# A minibinder against a Streptomyces GST N-terminal domain-containing protein

The target was a GST N-terminal domain-containing protein from Streptomyces.

Target sequence: MPETTARSSLPCTPRIPCSADTPTPLVRGRIGVDRAGGFYPAPHRYELFLTEGCPESRALLSAVALLGLKGSVYVTTVPERPADAPEAHAALLSAYEATVHPFTGAPAVPALVDRWSGRLVSNHTADILDDLTGPLSEQVS

Starting binder: QKKISEEELKNVEFLIFDLFELMGFSPGEIAEIIKELKKESNSAEELLERAYRRARKLMRKKGKEFDSKNRKFLLSILRKIARKIRRRQ

Co-folded model of the target and the binder:
């Protein structure tokens, strides 16, 4: 079939849900507790995935700014429609797939991802806030 | 100490609003609380500290429904951020 027309189903690009409103599995990893393959605090290691219109994402963005972490924690704002930033959506999905077995569904934000291992550290806003305030702030002079 | 920028104060207000909402306060309650606290505050860290104390008082007043472990944890974050901002100043 040299020219494949649109599939029998319409393109379905699921919206990125805010974690408070989704059945996405909860991941409660923490920064600074040494375990086998643990999440040691380090600058330029972690990436925070956020989205607009999400109070949890705005709280985290505000915390990053107030704590002076913009230079040490990557922040990526993912549009509600994954098609508007497919690379960011793919990176977030890959982190969920690397961490939750099996992962089926839409990846949720906010999400803290370890760029070194490709694993999701946490999608629990309160834990992320605590780690930003604590171990991750110890890296800023 | 360095002066606190207008942008930093806006981020403090957003943080307070969003954390209070996550703790379960209504938007109307939060807006009035922030309005009152701003009248008494001269800096970002003072605004955060006053927000911490107000939330703590309100959680005690509203009883055990607001006294969950998660809400207490969020409350402690307000205080931690206030301390970090003060030290940076």
């Amino acid at each position: 079939m040299p020219e494949t027309t649109a599939r029998s189903s319409l393109p379905c690009t699921p919206r990125i849900p805010c974690s408070a409103d989704t059945p996405t599995p909860l991941v409660r990893g923490r920064i600074g507790v040494d375990r086998a393959g643990g999440f040691y605090p380090a600058p330029h290691r972690y990436e925070l995935f956020l989205t607009e219109g999400c109070p949890e994402s705005r709280a985290l963005l505000s915390a990053v700014a107030l704590l002076g972490l913009k230079g040490s924690v990557y922040v990526t704002t993912v549009p509600e429609r994954p098609a508007d930033a497919p690379e960011a959506h793919a990176a977030l999905l890959s982190a969920y797939e690397a961490t939750v077995h099996p992962f089926t569904g839409a990846p949720a934000v906010p999400a803290l991802v370890d760029r070194w291992s490709g694993r999701l550290v946490s999608n629990h806003t309160a834990d992320i806030l605590d780690d930003l305030t604590g171990p991750l702030s110890e890296q800023v002079s | 100490q360095k002066k606190i920028s207008e942008e930093e104060l806006k981020n403090v207000e957003f943080l307070i609003f969003d954390l209070f909402e996550l703790m379960g306060f209504s938007p109307g309650e939060i807006a009035e609380i922030i309005k009152e606290l701003k009248k008494e505050s001269n800096s970002a860290e003072e605004l955060l500290e006053r927000a911490y104390r107000r939330a703590r008082k309100l959680m005690r007043k509203k009883g055990k429904e607001f006294d969950s472990k998660n809400r207490k944890f969020l409350l402690s974050i307000l205080r931690k951020i206030a301390r970090k901002i003060r030290r940076r100043q």

All structures and binding effects described here were computed, not measured.

## Helix 4 at the target's D130 and T133

The first candidate combined S76→K and K80→R in binder helix 4. S76 had no steady partner, while K80 formed a salt bridge with target D130 and rested on T133. Judged against the starting design, the incumbent, the pair conferred greatly diminished predicted binding. R80 kept both contacts and K76 gained none, so the local contacts do not explain the loss.

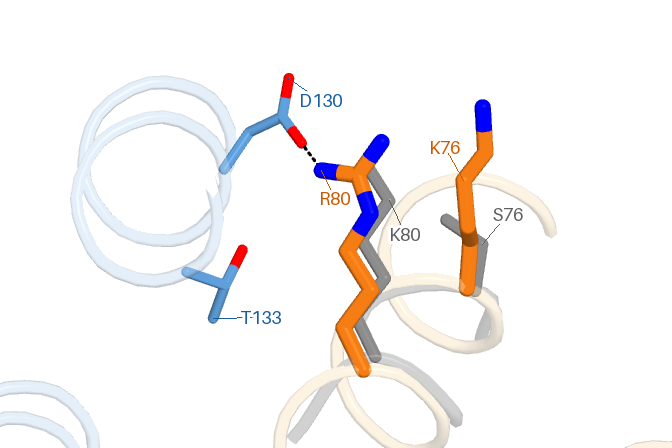
K80→R and S76→K near target D130 and T133, with old side chains gray, new ones orange and target residues blue. Each close-up shows one of several predicted models, with close polar atoms joined by dashes; a bond that most other predictions lack is treated as absent in the text.

Next, S76→K came with I81→V, shortening a side chain that lay against target L67. After these changes, modelled affinity was far lower. V81 met target L66 instead, and binder F73 and L74 lost target D130 and A126, respectively. Valine may have seated the helix less well, though K76 could also be responsible.

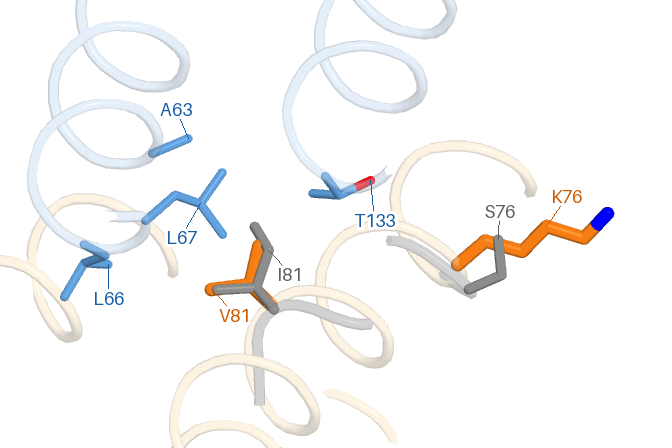
I81→V and S76→K with target A63, L66, L67 and T133.

L22→M altered a helix 1 contact with target E56, and K80→P replaced the lysine paired with target D130. The predicted interaction suffered badly, and the binder could not be placed reliably. Proline cannot form the salt bridge and tends to distort helices, making it the likelier culprit.

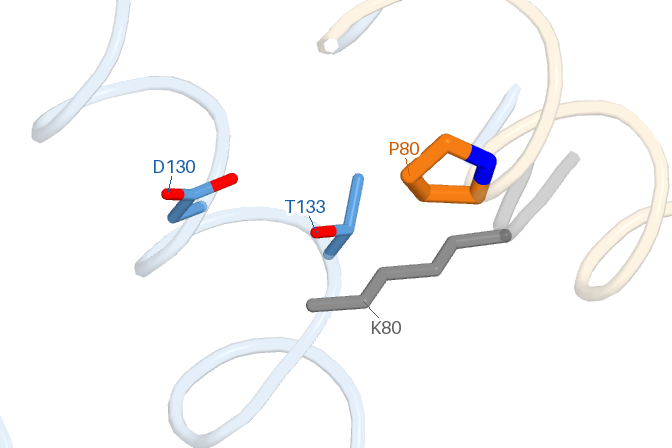
K80→P beside target D130 and T133.

E8→L changed a helix 1 residue that grazed target L66, while I77→L reshaped one lying on target A126 and L129. For computed binding, the pair was strongly detrimental. L8 still grazed target L66, and L77 only brushed target T133. Isoleucine's branching may fit this surface in a way that equal hydrophobic bulk does not.

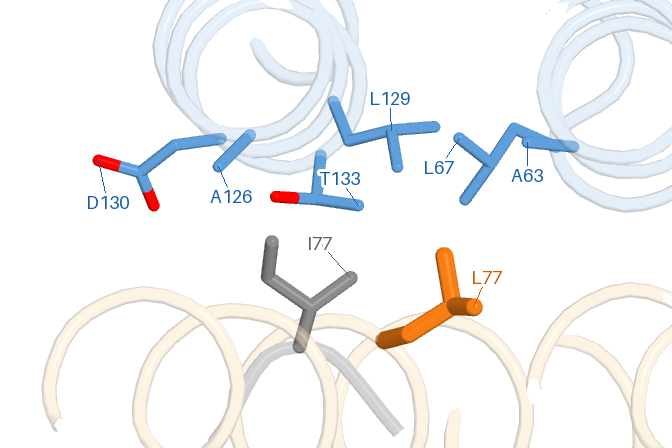
I77→L among target A63, L67, A126, L129, D130 and T133.

## The end of helix 4

L74→V, K84→L and R88→I came together. L74 had touched target A126; K84 had lain along target L67, T133 and S137 and paired with E138; R88 had hydrogen-bonded to the target's L66 backbone. Under these changes, predicted binding was much worse. The binder shifted, V74 lost steady contact, and L84 retained only target L67 and T133. An isoleucine side chain cannot donate arginine's hydrogen bond, so an anchor may have gone.

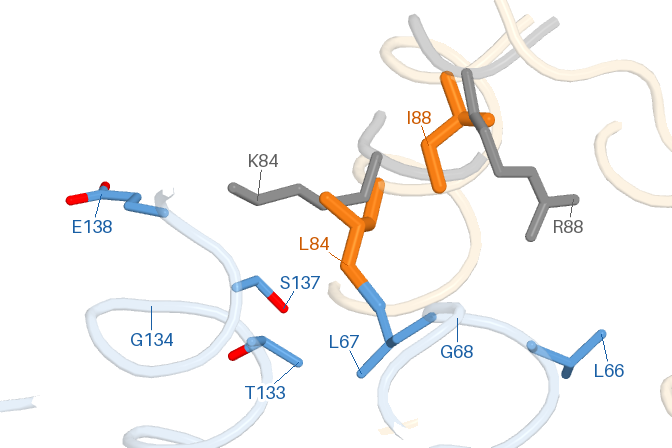
K84→L and R88→I near target L66, L67, T133, S137 and E138.

F14→E removed a helix 1 ring from target R58, K62→Q changed a noncontacting helix 3 residue, and K84→A trimmed the lysine reaching target E138. This variant was predicted to bind about as tightly as the incumbent, which stayed. E14 and A84 merely skimmed target S62 and L67, respectively, while binder E21 gained a salt bridge to target R58. Either the old contacts mattered little or the new ones compensated.

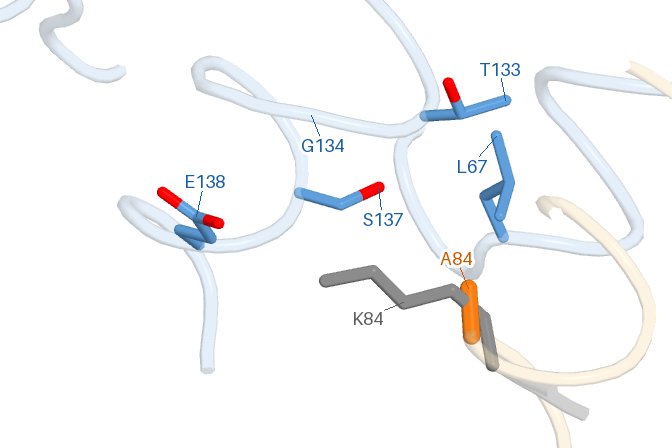
K84→A with target L67, T133, S137 and E138.

## Helix 1 along the target's P55 to L66

F17→Q, D18→E and L22→V all lay in helix 1. F17 had brushed target R58, and L22 had met target E56. D18 had nestled against target P55, R58 and A59, pairing with the arginine and hydrogen-bonding to the alanine's backbone. Against the incumbent, the changes conferred sharply diminished modelled binding. Q17 and V22 had no steady partners, and E18 lost the salt bridge and approached the negatively charged target E56. Glutamate may be too long for this site.

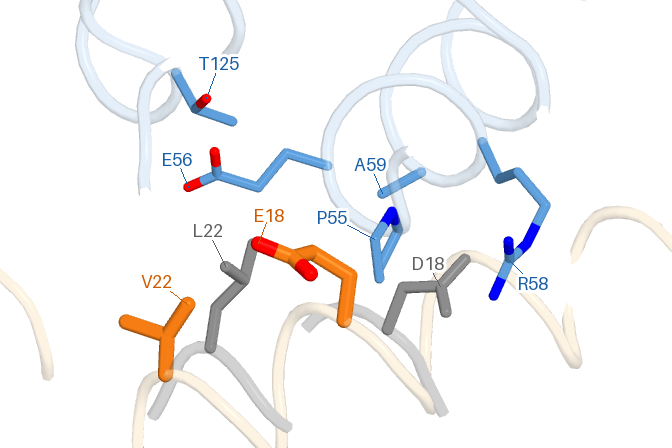
D18→E and L22→V with target P55, E56, R58, A59 and T125.

N11→F and L22→H put rings at binder positions touching target L66 and E56, respectively. Afterwards, expected affinity was much lower. No dependable pose emerged, leaving no contacts from which to assign blame.

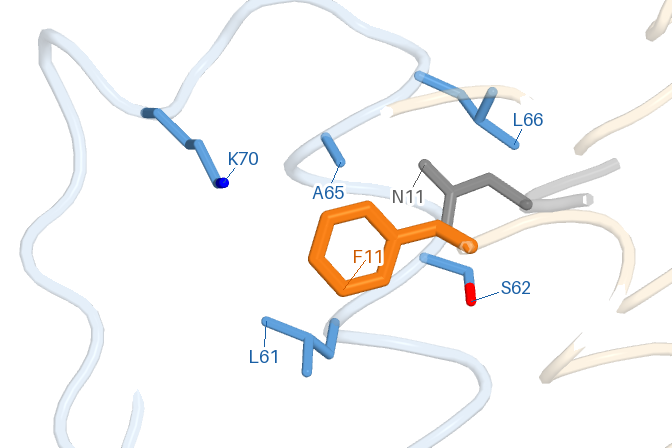
N11→F near target L61, S62, A65, L66 and K70.

## Around the target's A126, L129 and D130

Another candidate carried L19→I, F73→K and R88→W. L19 had grazed target L129, F73 had covered target A126 and D130, and R88 had held the target's L66 backbone. The predicted interaction suffered severely. Its geometry was uncertain, though putting a charge against the nonpolar target A126 could have contributed.

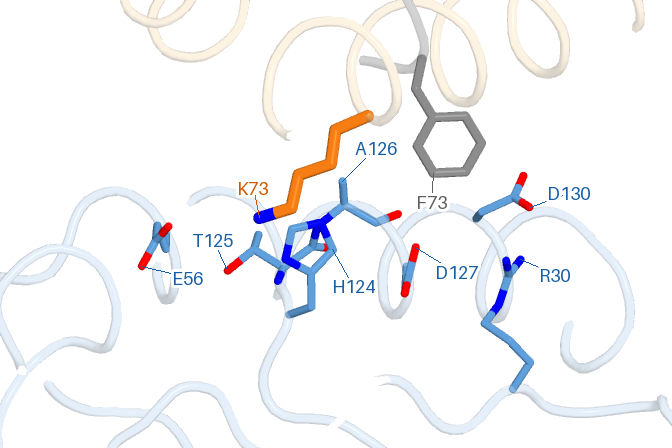
F73→K, laid onto the earlier design's pose, near target E56, T125, A126 and D130.

L19→W and F73→H revisited the positions by target L129 and A126, joined by K84→L at the lysine paired with target E138. For modelled binding, the combination was highly detrimental. Yet W19 reached target A59 and L129, H73 kept target A126 and hydrogen-bonded to D130, and L84 lay on target L67 and T133. These contacts offer no clear explanation, and they show that added interactions need not improve a design.

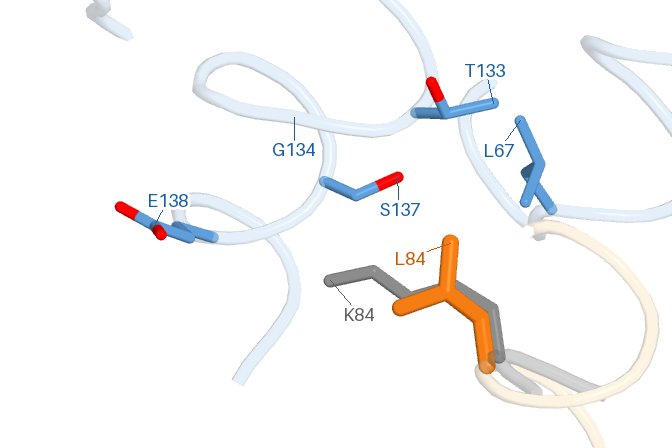
K84→L beside target L67, T133, S137 and E138.

K80→N removed the charge facing target D130, and I81→F enlarged the residue on target L67. Under this pair, computed binding was far worse. No trustworthy arrangement was found; a missing salt bridge and crowding by the ring are both plausible causes.

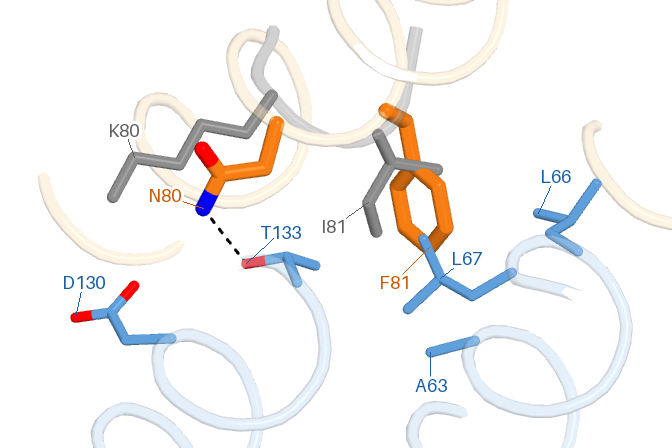
I81→F and K80→N with target A63, L66, L67, D130 and T133.

## The binding face of helix 1

N11→D and L22→E introduced acids where the binder touched target L66 and E56. The variant was predicted to bind much less tightly than the incumbent. Its placement was unresolved, but one carboxylate beside a leucine and another beside a glutamate would both probably be unfavorable.

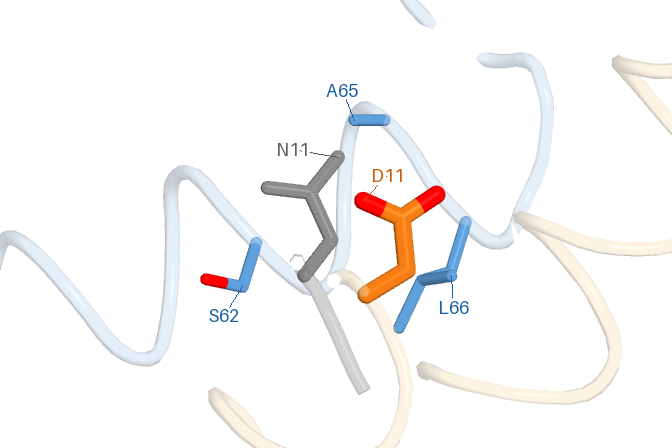
N11→D, laid onto the earlier design's pose, with target S62, A65 and L66.

L15→N replaced a leucine resting on target A59 and L66, while D18→W and K80→H replaced the partners of target R58 and D130. Relative to the incumbent, these conferred greatly reduced predicted binding. There was no reliable pose, perhaps because hydrophobic packing and charge pairing were disrupted together.

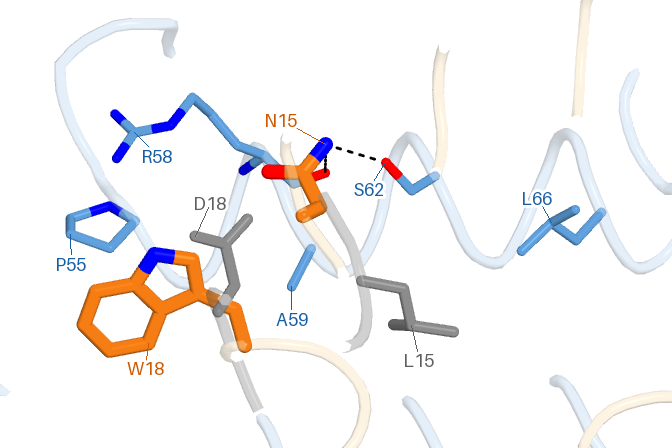
L15→N and D18→W with target P55, R58, A59, S62 and L66.

L15→H and L22→R changed the leucines facing target A59, L66 and E56, and R88→G removed the side chain bonded to the target's L66 backbone. With these changes, modelled affinity was far lower. The binder moved: H15 hydrogen-bonded to target S62 and touched A65 and L66, G88 had no steady partner, and R22 sat against target R58. Repulsion between the arginines may have contributed.

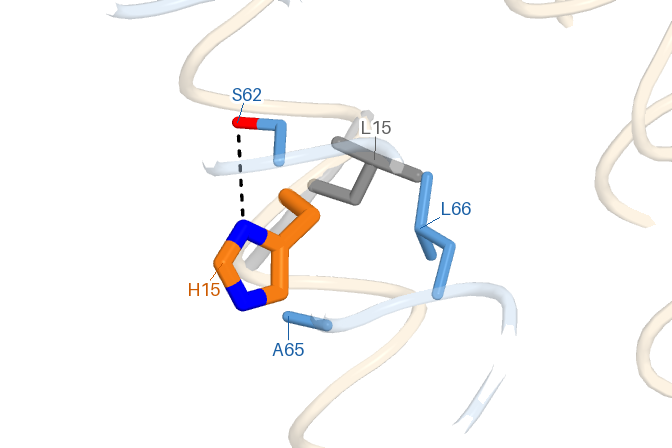
L15→H, with the old binder laid onto the new pose, near target S62, A65 and L66.

## The edges of the interface

K3→N, F14→E and F73→L were tried together. K3 had no steady contact, F14 lay on target R58, and F73 covered target A126 and D130. The predicted interaction benefited, and this candidate became the incumbent. N3 remained free, E14 skimmed target S62, and L73 kept the ring's partners. Binder E21 gained target P55 and a salt bridge to R58. Since F14→E and that bridge had also appeared in a neutral candidate, L73 is a plausible contributor, although no change was isolated.

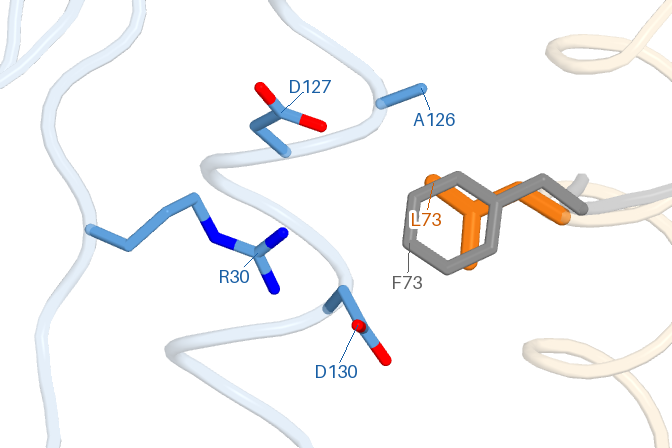
F73→L with target R30, A126, D127 and D130.

On that background, N11→M changed a residue touching target L66, and K84→S shortened one lying along target L67, T133 and S137. For predicted binding, the pair was beneficial, and both changes were carried forward. M11 spanned target A65 and L66, S84 only brushed target L67, and binder I81 gained target T133. Flexible, nonpolar methionine probably suits the alanine and leucine it met, but the serine may share the credit.

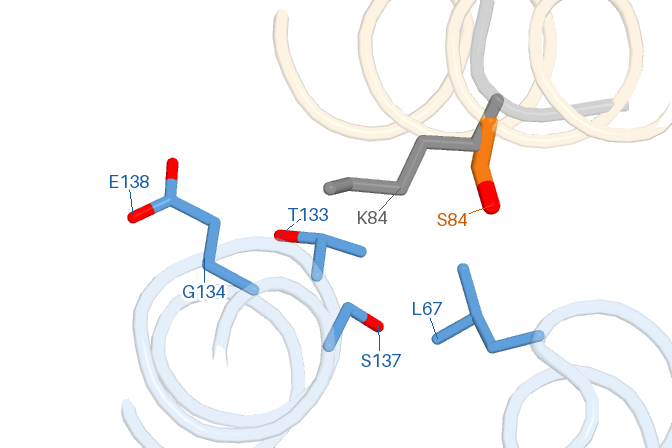
K84→S near target L67, T133, S137 and E138.

## The middle of the interface

L15→V, I77→V and I85→V each removed a carbon. In the incumbent, L15 met target A59, S62 and L66; I77 met target L129, D130 and T133; and I85 grazed target L66. Under these changes, expected binding was much worse. The binder had no well-defined placement, suggesting that the valines together left too little bulk against the target.

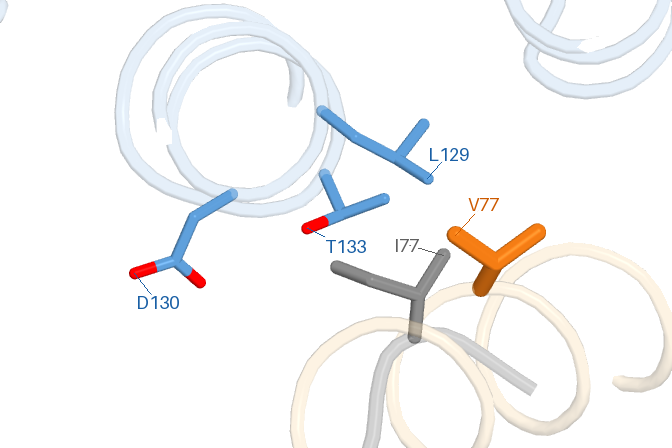
I77→V beside target L129, D130 and T133.

E65→R, in a binder loop, accompanied S76→K and K80→R. Of the old residues, only K80 had steady partners, target D130 and T133. This variant was predicted to bind far less tightly than the incumbent. R80 preserved those contacts and neither R65 nor K76 made any, leaving the loss unexplained.

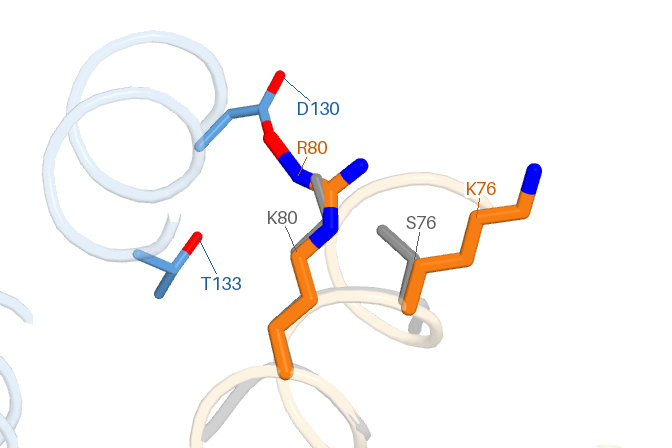
K80→R and S76→K with target D130 and T133.

S76→K and K80→R were also made without the loop change, again replacing the free serine and the lysine on target D130 and T133. Judged against the incumbent, they conferred greatly diminished computed binding, so E65→R was not needed for a large loss. Both K76 and R80 formed salt bridges with target D130. Crowded positive charges might carry a cost, but the contacts do not establish that.

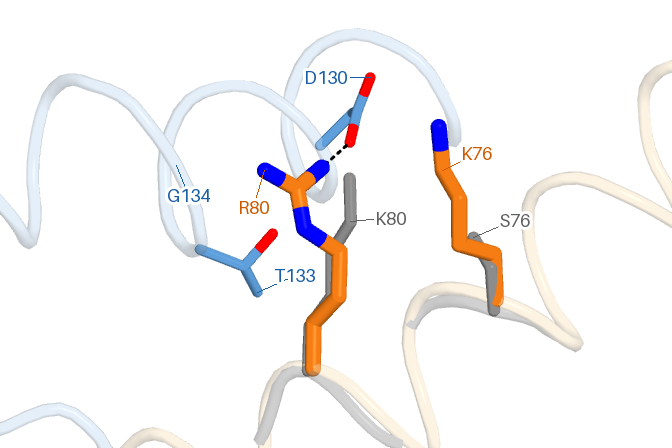
K80→R and S76→K with target D130, T133 and G134.

## The interface as a whole

The best design carried K3→N, N11→M, F14→E, F73→L and K84→S. It was predicted to bind better than the start, through a confidently modelled interface.

Final binder: QKNISEEELKMVEELIFDLFELMGFSPGEIAEIIKELKKESNSAEELLERAYRRARKLMRKKGKEFDSKNRKLLLSILRKIARSIRRRQ

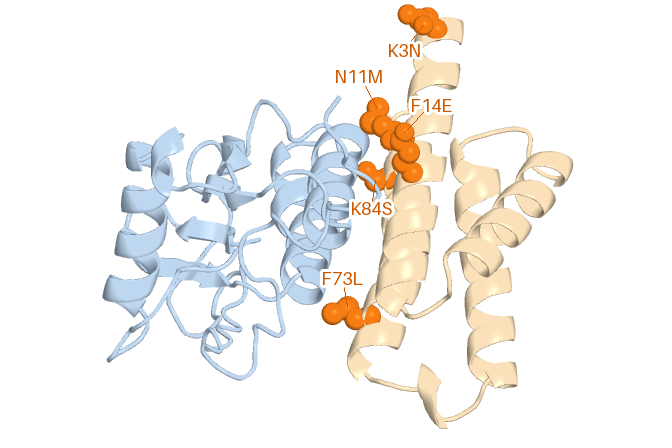
The final complex, with the target pale blue, the binder pale orange and side chains that differ from the start as orange spheres.

The predictions favor a largely nonpolar face on binder helices 1 and 4, bordered by matched charges. On helix 1, that means M11, V12 and L15 around target L66, L22 against target P55 and E56, and acids facing target R58: a short aspartate at 18 and a glutamate at 21. On helix 4, it means leucines at 73 and 74 over target A126, isoleucine at 77 on target L129 and T133, and isoleucine at 81 between target L66 and T133. Binder K80 pairs with target D130, and binder R88 holds the target's L66 backbone. Binder position 14 needs no ring, and 84 can be small.

The predictions disfavor shrinking the binder's central leucines and isoleucines to valine, polar residues at 15, charges at 22, larger residues at 18, and replacing K80 or R88. Every candidate with lysine at 76 also fared far worse. Because changes always came in groups, these preferences are firmer for the combinations than for any single residue.